# Side-chain edits in a minibinder against MoaE

Target, molybdenum cofactor biosynthesis protein MoaE from a Candidatus Bathyarchaeota archaeon: MKVKISDKLDDLNSLLNEIKETSTDIGAIIIFVGSVRGLGRDGERVLRLEYEAYEGVVEKTLEKIISDLKDKYGIIDAIVEHKIGPAHVGEDTVYALVASRHREEGFKSLIELIERLKHEVPIWKREVTEKGSYWIKST

Starting binder, 82 residues: DDIEISASIEDNQLNIDAEVEEDNFRFVFLMIFNADDDDDGDTEMELDDLELRLTQKNGRYRVELRFGDDEDEVSARKKSSQ

Co-folded model of the target and the binder:
């Protein structure tokens, strides 16, 4: 498994190649990408998102989540990377990769991973617009 | 109107790209499956208002994506070899 909380994500194609090399039994890879979306039609412009995390705690929590998914669903491996600090419009902020023998357990594992990341992992974001900023629970 | 899905089969791999936009955030699911297995069936996943269903039958793949009231679907078929 790999968990990285950093100001910069690794290249997604590099992560895909890394997880592919863990086993010849892989029949499914499911990837979730989250990114910052541009302005809505009403003229309010999102300039960037700013992420904060309790480093160390986040990594241990994610490692525990991945271990639970391996035990529960029998997935082969998982990689999770989350950006901290500023993320501008168009930037990716999270990569989650699951490799499994079959697609069914891959789907179930990725969905649970995203749900637990959203609800159990202490990552917070602040939306910065031209008029100000406010904190939003991470999704 | 906030969803988009595509699927293709290349080099015996089924590639699915499911894109969802909500508020100030964009989610993309990229799915890469081995296309030469013999296991027909349905696979479903549900995350909040998002529902995805993958159906495989006789080398034909159908992906249905629903987000709230919006829905989209695509199909891909494994090309026969001689």
């Amino acid at each position: 498994m790999k968990v990285k909380i950093s100001d910069k994500l690794d290249d997604l194609n590099s992560l895909l190649n890394e997880i592919k090399e863990t086993s010849t039994d892989i029949g499914a890879i499911i990837i979730f990408v989250g990114s910052v979306r541009g302005l809505g039609r009403d003229g309010e412009r999102v300039l960037r998102l700013e992420y904060e995390a309790y480093e160390g705690v986040v990594e241990k929590t994610l490692e525990k989540i991945i271990s639970d998914l391996k035990d529960k669903y029998g997935i082969i491996d998982a990689i999770v990377e989350h950006k901290i600090g500023p993320a501008h419009v168009g930037e990716d902020t999270v990569y989650a990769l699951v490799a499994s023998r079959h697609r069914e357990e891959g789907f179930k594992s990725l969905i649970e991973l995203i749900e637990r990341l959203k609800h159990e992992v202490p990552i917070w974001k602040r939306e910065v617009t031209e008029k100000g900023s406010y904190w939003i629970k991470s999704t | 109107d906030d969803i988009e899905i595509s699927a293709s089969i290349e080099d015996n791999q089924l590639n699915i790209d499911a894109e969802v936009e909500e508020d100030n955030f964009r989610f993309v699911f990229l799915m890469i499956f081995n296309a030469d297995d013999d296991d027909d069936g349905d696979t479903e996943m549900e995350l909040d208002d998002l529902e995805l269903r993958l159906t495989q039958k006789n080398g034909r793949y159908r992906v249905e994506l629903r987000f709230g009231d919006d829905e989209d679907e695509v199909s891909a078929r494994k090309k026969s070899s001689q």

The binder's third strand pairs through its backbone with the target strand running from G27 to S35. Its fourth and fifth strands face a target helix bearing R103, F107, I111 and I114, while the loop before the third strand meets target R37. Structures and outcomes alike are computed, with nothing measured in a lab.

Each mutant is built from and compared with the reference, the best design up to that point. Edits always name binder residues.

## 1. R26A and L30F

Both positions lie in the third strand. Binder R26 and L30 form backbone hydrogen bonds with target S35 and I31 respectively, and R26 has an additional hydrogen bond to S35. The pair is predicted to hurt binding and is dropped.

Backbone pairing survives, with A26 touching target R37 and F30 touching target I31 and V33. The additional S35 bond disappears, as do the contacts of binder D23 with target R37 and binder F25 with target L49. These losses may outweigh the new packing, but neither edit is isolated.

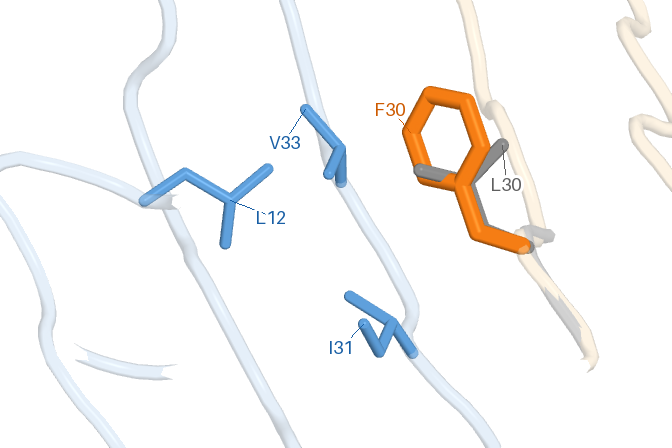
L30F near target L12, I31 and V33, with the old side chain gray, the new one orange and target residues blue. Only one of the repeated predictions is pictured each time, with dashes for its possible hydrogen bonds; the text goes by what most predictions agree on, which may be fewer bonds.

## 2. E22Y and M45L

Binder E22, in the second strand, only grazes target R37. M45, in the fourth, rests against target F107 and I111. For this mutant, the predicted strength of binding shrinks, and the reference stays.

Y22 remains at the fringe of target R37, and L45 keeps the methionine's partners. The contacts do not explain the decline.

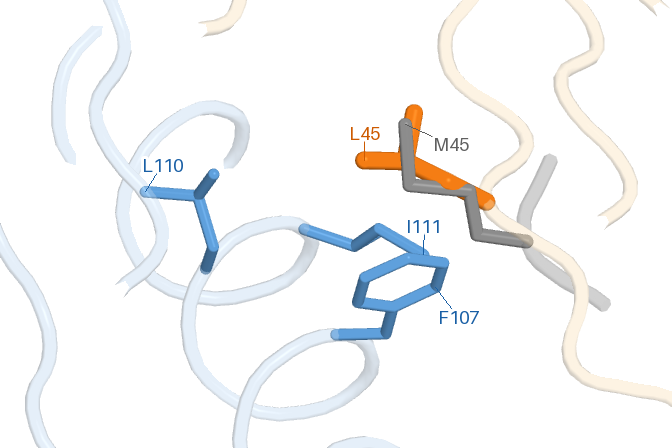
M45L beside target F107, L110 and I111.

## 3. L54Y

Binder L54, in the fifth strand, lies against target R103. Introduced into the binder, L54Y gives a severely compromised predicted affinity and is discarded.

The model cannot place the mutant reliably, so its contacts are unknown. An aromatic ring may be too bulky for the space leucine occupies.

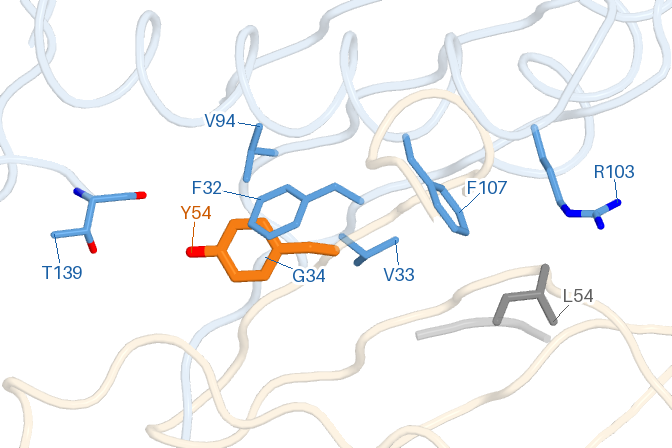
L54Y overlaid on the reference pose, with target residues including R103 and F107.

## 4. F25E

Binder F25, at the start of the third strand, touches target L49. The computed outcome of F25E is a large gain in binding, and this mutant becomes the reference.

E25 trades the hydrophobic contact for a salt bridge with target K125, while binder T43 loses touch with target E104. A carboxylate probably suits this spot because it complements the lysine's positive charge, which phenylalanine cannot do.

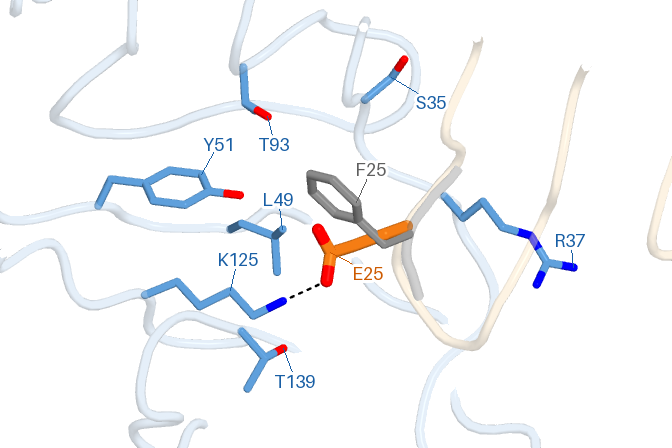
F25E among target residues including L49, Y51 and K125.

## 5. D23W

Binder D23, in the loop before the third strand, makes a hydrogen bond involving backbone with target R37. The D23W mutant's predicted grip is far looser than before, so aspartate stays.

No dependable binding mode emerges. Replacing a small acid with a large indole may disturb the loop or remove favorable charge near the arginine.

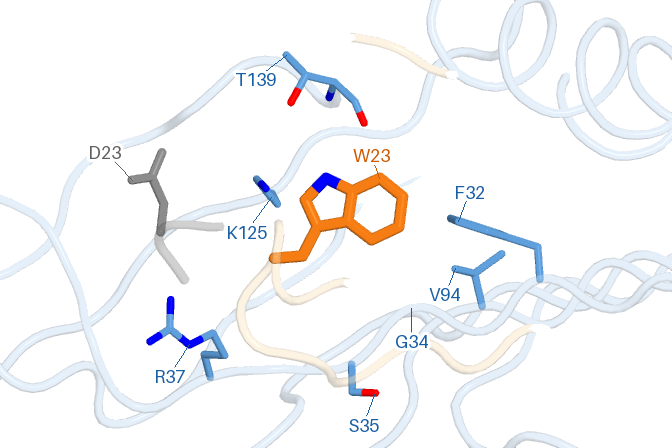
D23W overlaid on the reference pose, with target residues including S35, R37 and K125.

## 6. M45L

This edit now appears alone, replacing the methionine that contacts target F107 and I111. Predicted affinity stands about level with that of the reference, which is retained.

L45 meets the same partners. Elsewhere, binder D23 gains a salt bridge with target R41, and binder L47 loses contact with target I111. Either hydrophobic side chain seems adequate here. This casts suspicion on E22Y in mutant 2, although the reference has since changed.

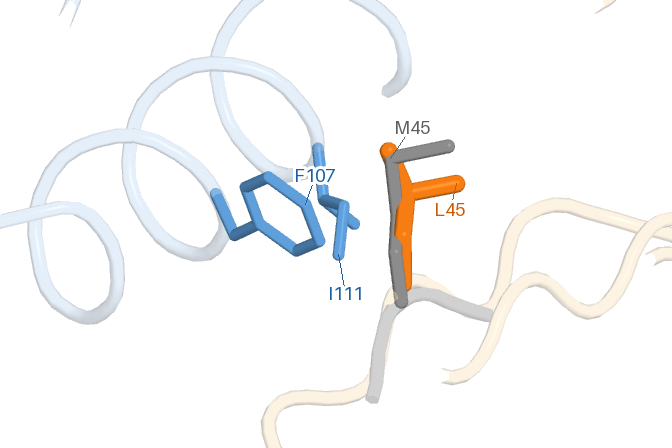
M45L with target F107 and I111.

## 7. L54W

Tryptophan replaces the fifth-strand leucine next to target R103. In the model, the edit seems to hurt binding badly, and it is dropped.

W54 still touches target R103, but binder F33 and T43 both lose target F107, and binder D23 loses its bond to target R37. Binder E25 gains a hydrogen bond to target Y51. Together with L54Y, this suggests that large rings crowd the packing against the helix.

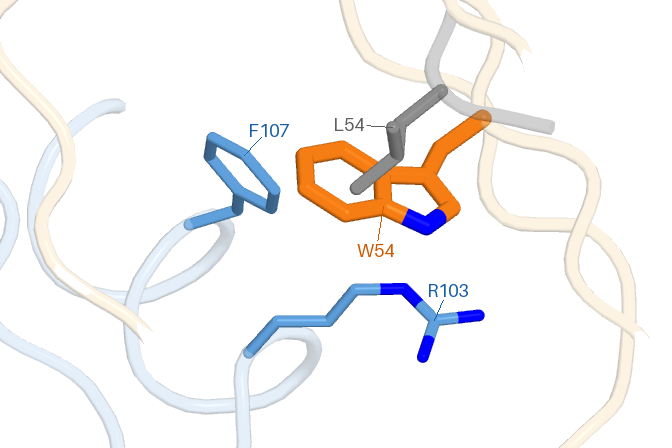
L54W beside target R103 and F107.

## 8. R26E and E46P

Binder R26 pairs through its backbone with target S35, while E46, in the fourth strand, has only marginal contact with target I111. For this mutant, predicted binding strength falls steeply, and neither edit is kept.

The modelled complex is too uncertain to interpret. Proline lacks a backbone NH and often disrupts strands, but the charge reversal at position 26 could also be responsible.

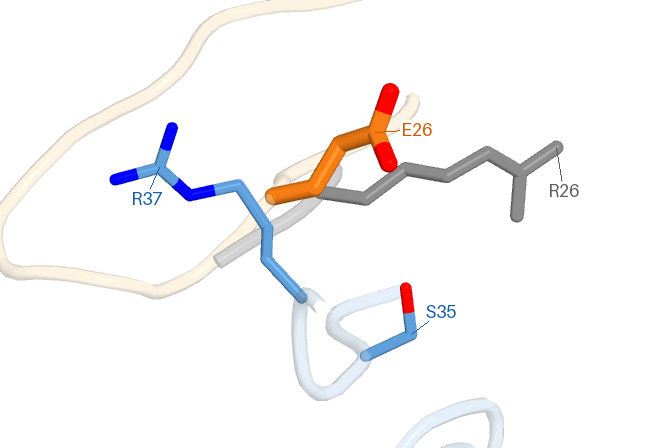
R26E near target S35 and R37.

## 9. L30K and L52R

Binder L30 pairs with and leans against target I31. L52, in the fifth strand, contacts target F107. Introduced together, the edits sharply compromise predicted affinity, and both leucines stay.

No reliable placement is found. Each edit puts a positive charge against a nonpolar partner, which is probably costly, though their shares cannot be separated.

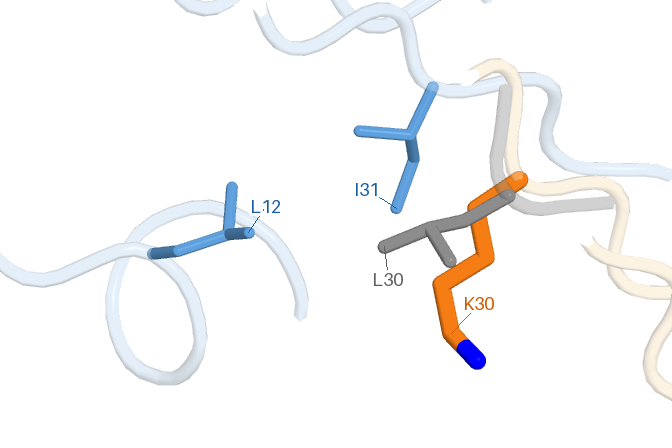
L30K near target L12 and I31.

## 10. I32W and N34T

Toward the end of the third strand, binder I32 touches target L16 and pairs with target I29. Binder N34 both pairs with and rests against target G27. The computed outcome is a large loss of binding, and the pair is discarded.

Backbone bonds persist, but W32 contacts target I29 and I31 instead of L16, and T34 no longer packs against G27. Binder N24 gains a hydrogen bond to target K125, and binder T43 regains target E104. Poorer side-chain fit at either edited position may account for the loss.

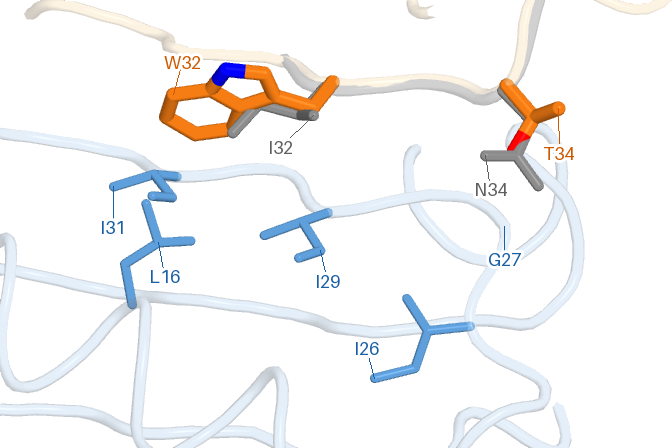
I32W and N34T with target L16, I26, G27, I29 and I31.

## 11. E25Y

Binder E25 forms the salt bridge with target K125. The E25Y mutant's modelled grip is much looser than before, so glutamate stays.

Y25 lies against target G34, and the salt bridge is gone. Added contacts of binder F29 with target I111 and binder T43 with target E104 do not compensate. Both aromatic residues tried here trail glutamate, supporting the inference that charge matters.

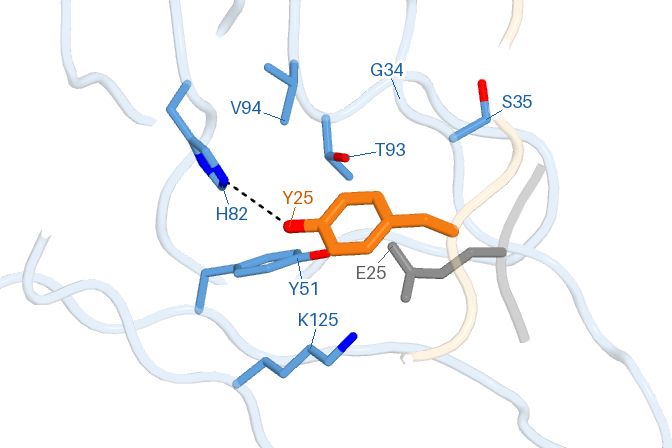
E25Y among target residues including G34, Y51 and K125.

## 12. F29D

Binder F29, midway along the third strand, nestles against target F32, L110 and I114. Predicted affinity after F29D stands far below that of the reference, and the edit is dropped.

The mutant's position on the target is uncertain. Aspartate probably leaves this hydrophobic patch underfilled while burying an unpaired charge.

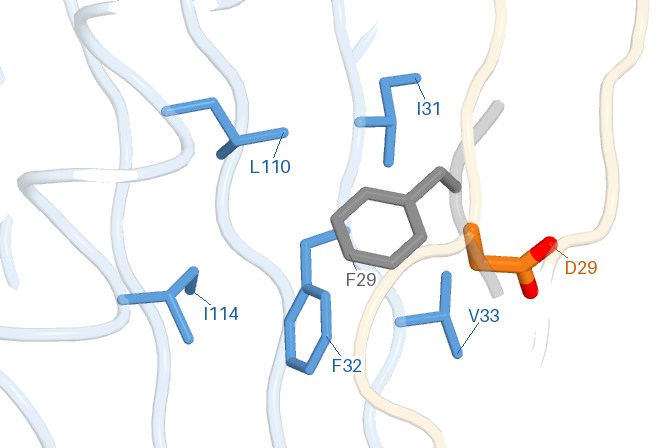
F29D with target residues including F32, L110 and I114.

## 13. N24H

Binder N24, in the loop, pairs through its backbone with target R37, touches target L49 and E127, and hydrogen-bonds to E127. The edit seems binding-neutral in the model, and the reference is unchanged.

H24 keeps the backbone bond but exchanges the other contacts for one with target V46. The E127 bond therefore appears replaceable.

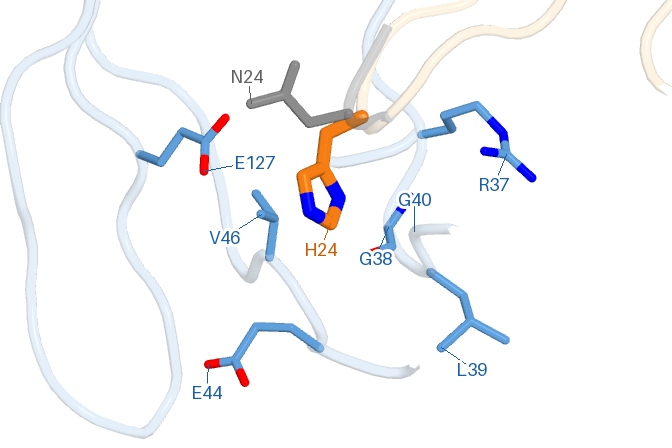
N24H among target residues including R37, V46 and E127.

## 14. E21W

Binder E21, in the second strand, lies against target R37 and forms a salt bridge with it. For the E21W mutant, predicted binding weakens, and glutamate is retained.

W21 still contacts the arginine but cannot supply an opposite charge. The missing salt bridge is the likely cost.

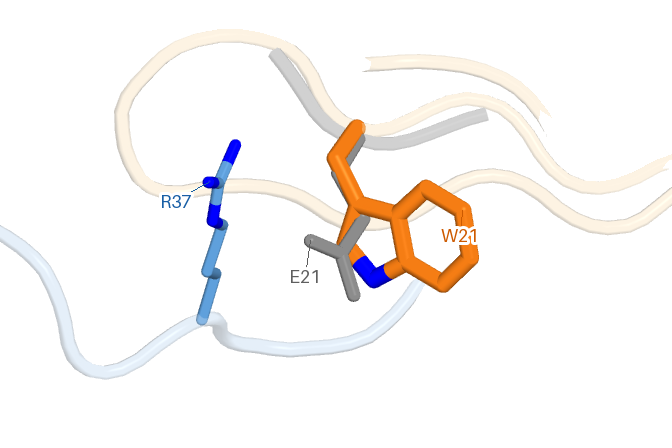
E21W beside target R37.

## 15. D23E

This edit lengthens the loop residue that hydrogen-bonds with target R37. Introduced into the binder, D23E leaves predicted affinity essentially conserved and is not carried forward.

E23 keeps the same bond. Set against D23W, this suggests that the loop accepts either acid but not a bulky, uncharged ring.

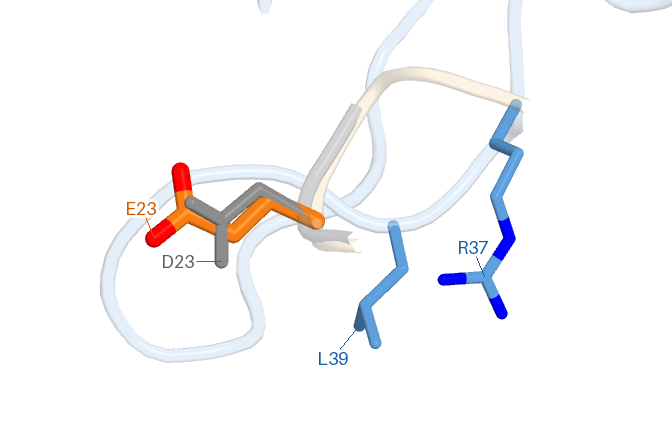
D23E near target R37 and L39.

## 16. V28A

Binder V28, in the third strand, pairs through its backbone with target V33. The computed outcome is no real change in binding, and the reference stays.

A28 preserves the pairing. The position probably contributes mainly through its backbone, so a smaller side chain costs little.

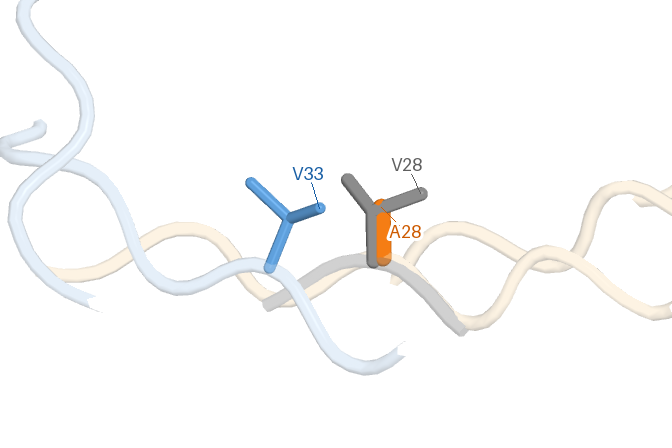
V28A opposite target V33.

## 17. T43N and L47I

Both positions lie in the fourth strand. Binder T43 touches target F107, and L47 touches target I111, I114 and E115. The mutant's predicted grip is much tighter than before, and it becomes the reference.

N43 keeps F107 while also touching and hydrogen-bonding to target R103. I47 keeps I111 and I114 but leaves E115. Binder D38 gains packing and a salt bridge with target R103. Fuller engagement of this arginine plausibly helps, though neither edit can be credited alone.

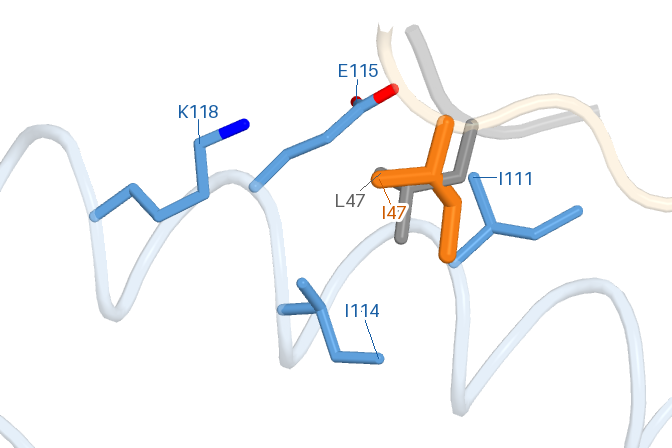
L47I with target I111, I114, E115 and K118.

## The best design

Mutant 17 is the best overall. It carries F25E, T43N and L47I and is predicted to bind far better than the starting design, with a confidently modelled interface.

Final sequence: DDIEISASIEDNQLNIDAEVEEDNERFVFLMIFNADDDDDGDNEMEIDDLELRLTQKNGRYRVELRFGDDEDEVSARKKSSQ

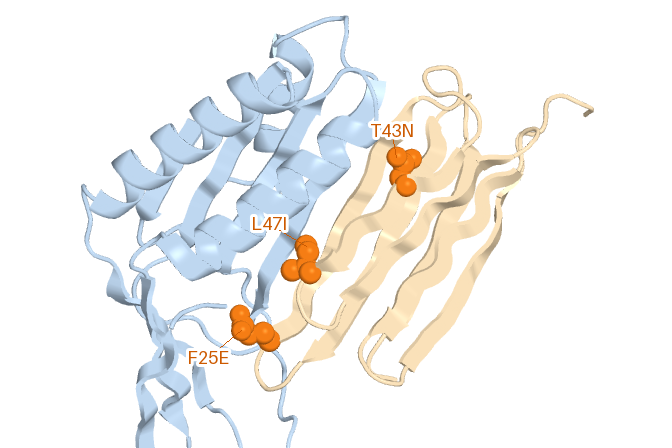
The final complex, with the target pale blue, the binder pale orange and side chains that differ from the start as orange spheres.

## What the target wants from a binder

The predictions favor a binder strand paired along target G27 to S35, backed by hydrophobic side chains. Binder F29 fills the patch at target F32, L110 and I114, while M31, F33, M45, I47 and L52 cover the region around target F107 and I111. Methionine or leucine serves at position 45, and leucine is preferred to large rings at 54.

Around this core, the predictions favor acids facing the target's basic residues: binder E25 at target K125, binder E21 at target R37, and aspartate or glutamate at binder position 23. The best design also meets target R103 with binder D38, N43 and Q56, although their individual contributions are untested. Binder positions 24 and 28 tolerate the edits tried, which preserve backbone pairing.

The predictions argue against aromatic rings at binder positions 21, 23, 25 and 54, and against an acid at 29. On weaker evidence from paired edits, they also discourage positive charges at 30 and 52, added bulk at 32 and proline in the fourth strand.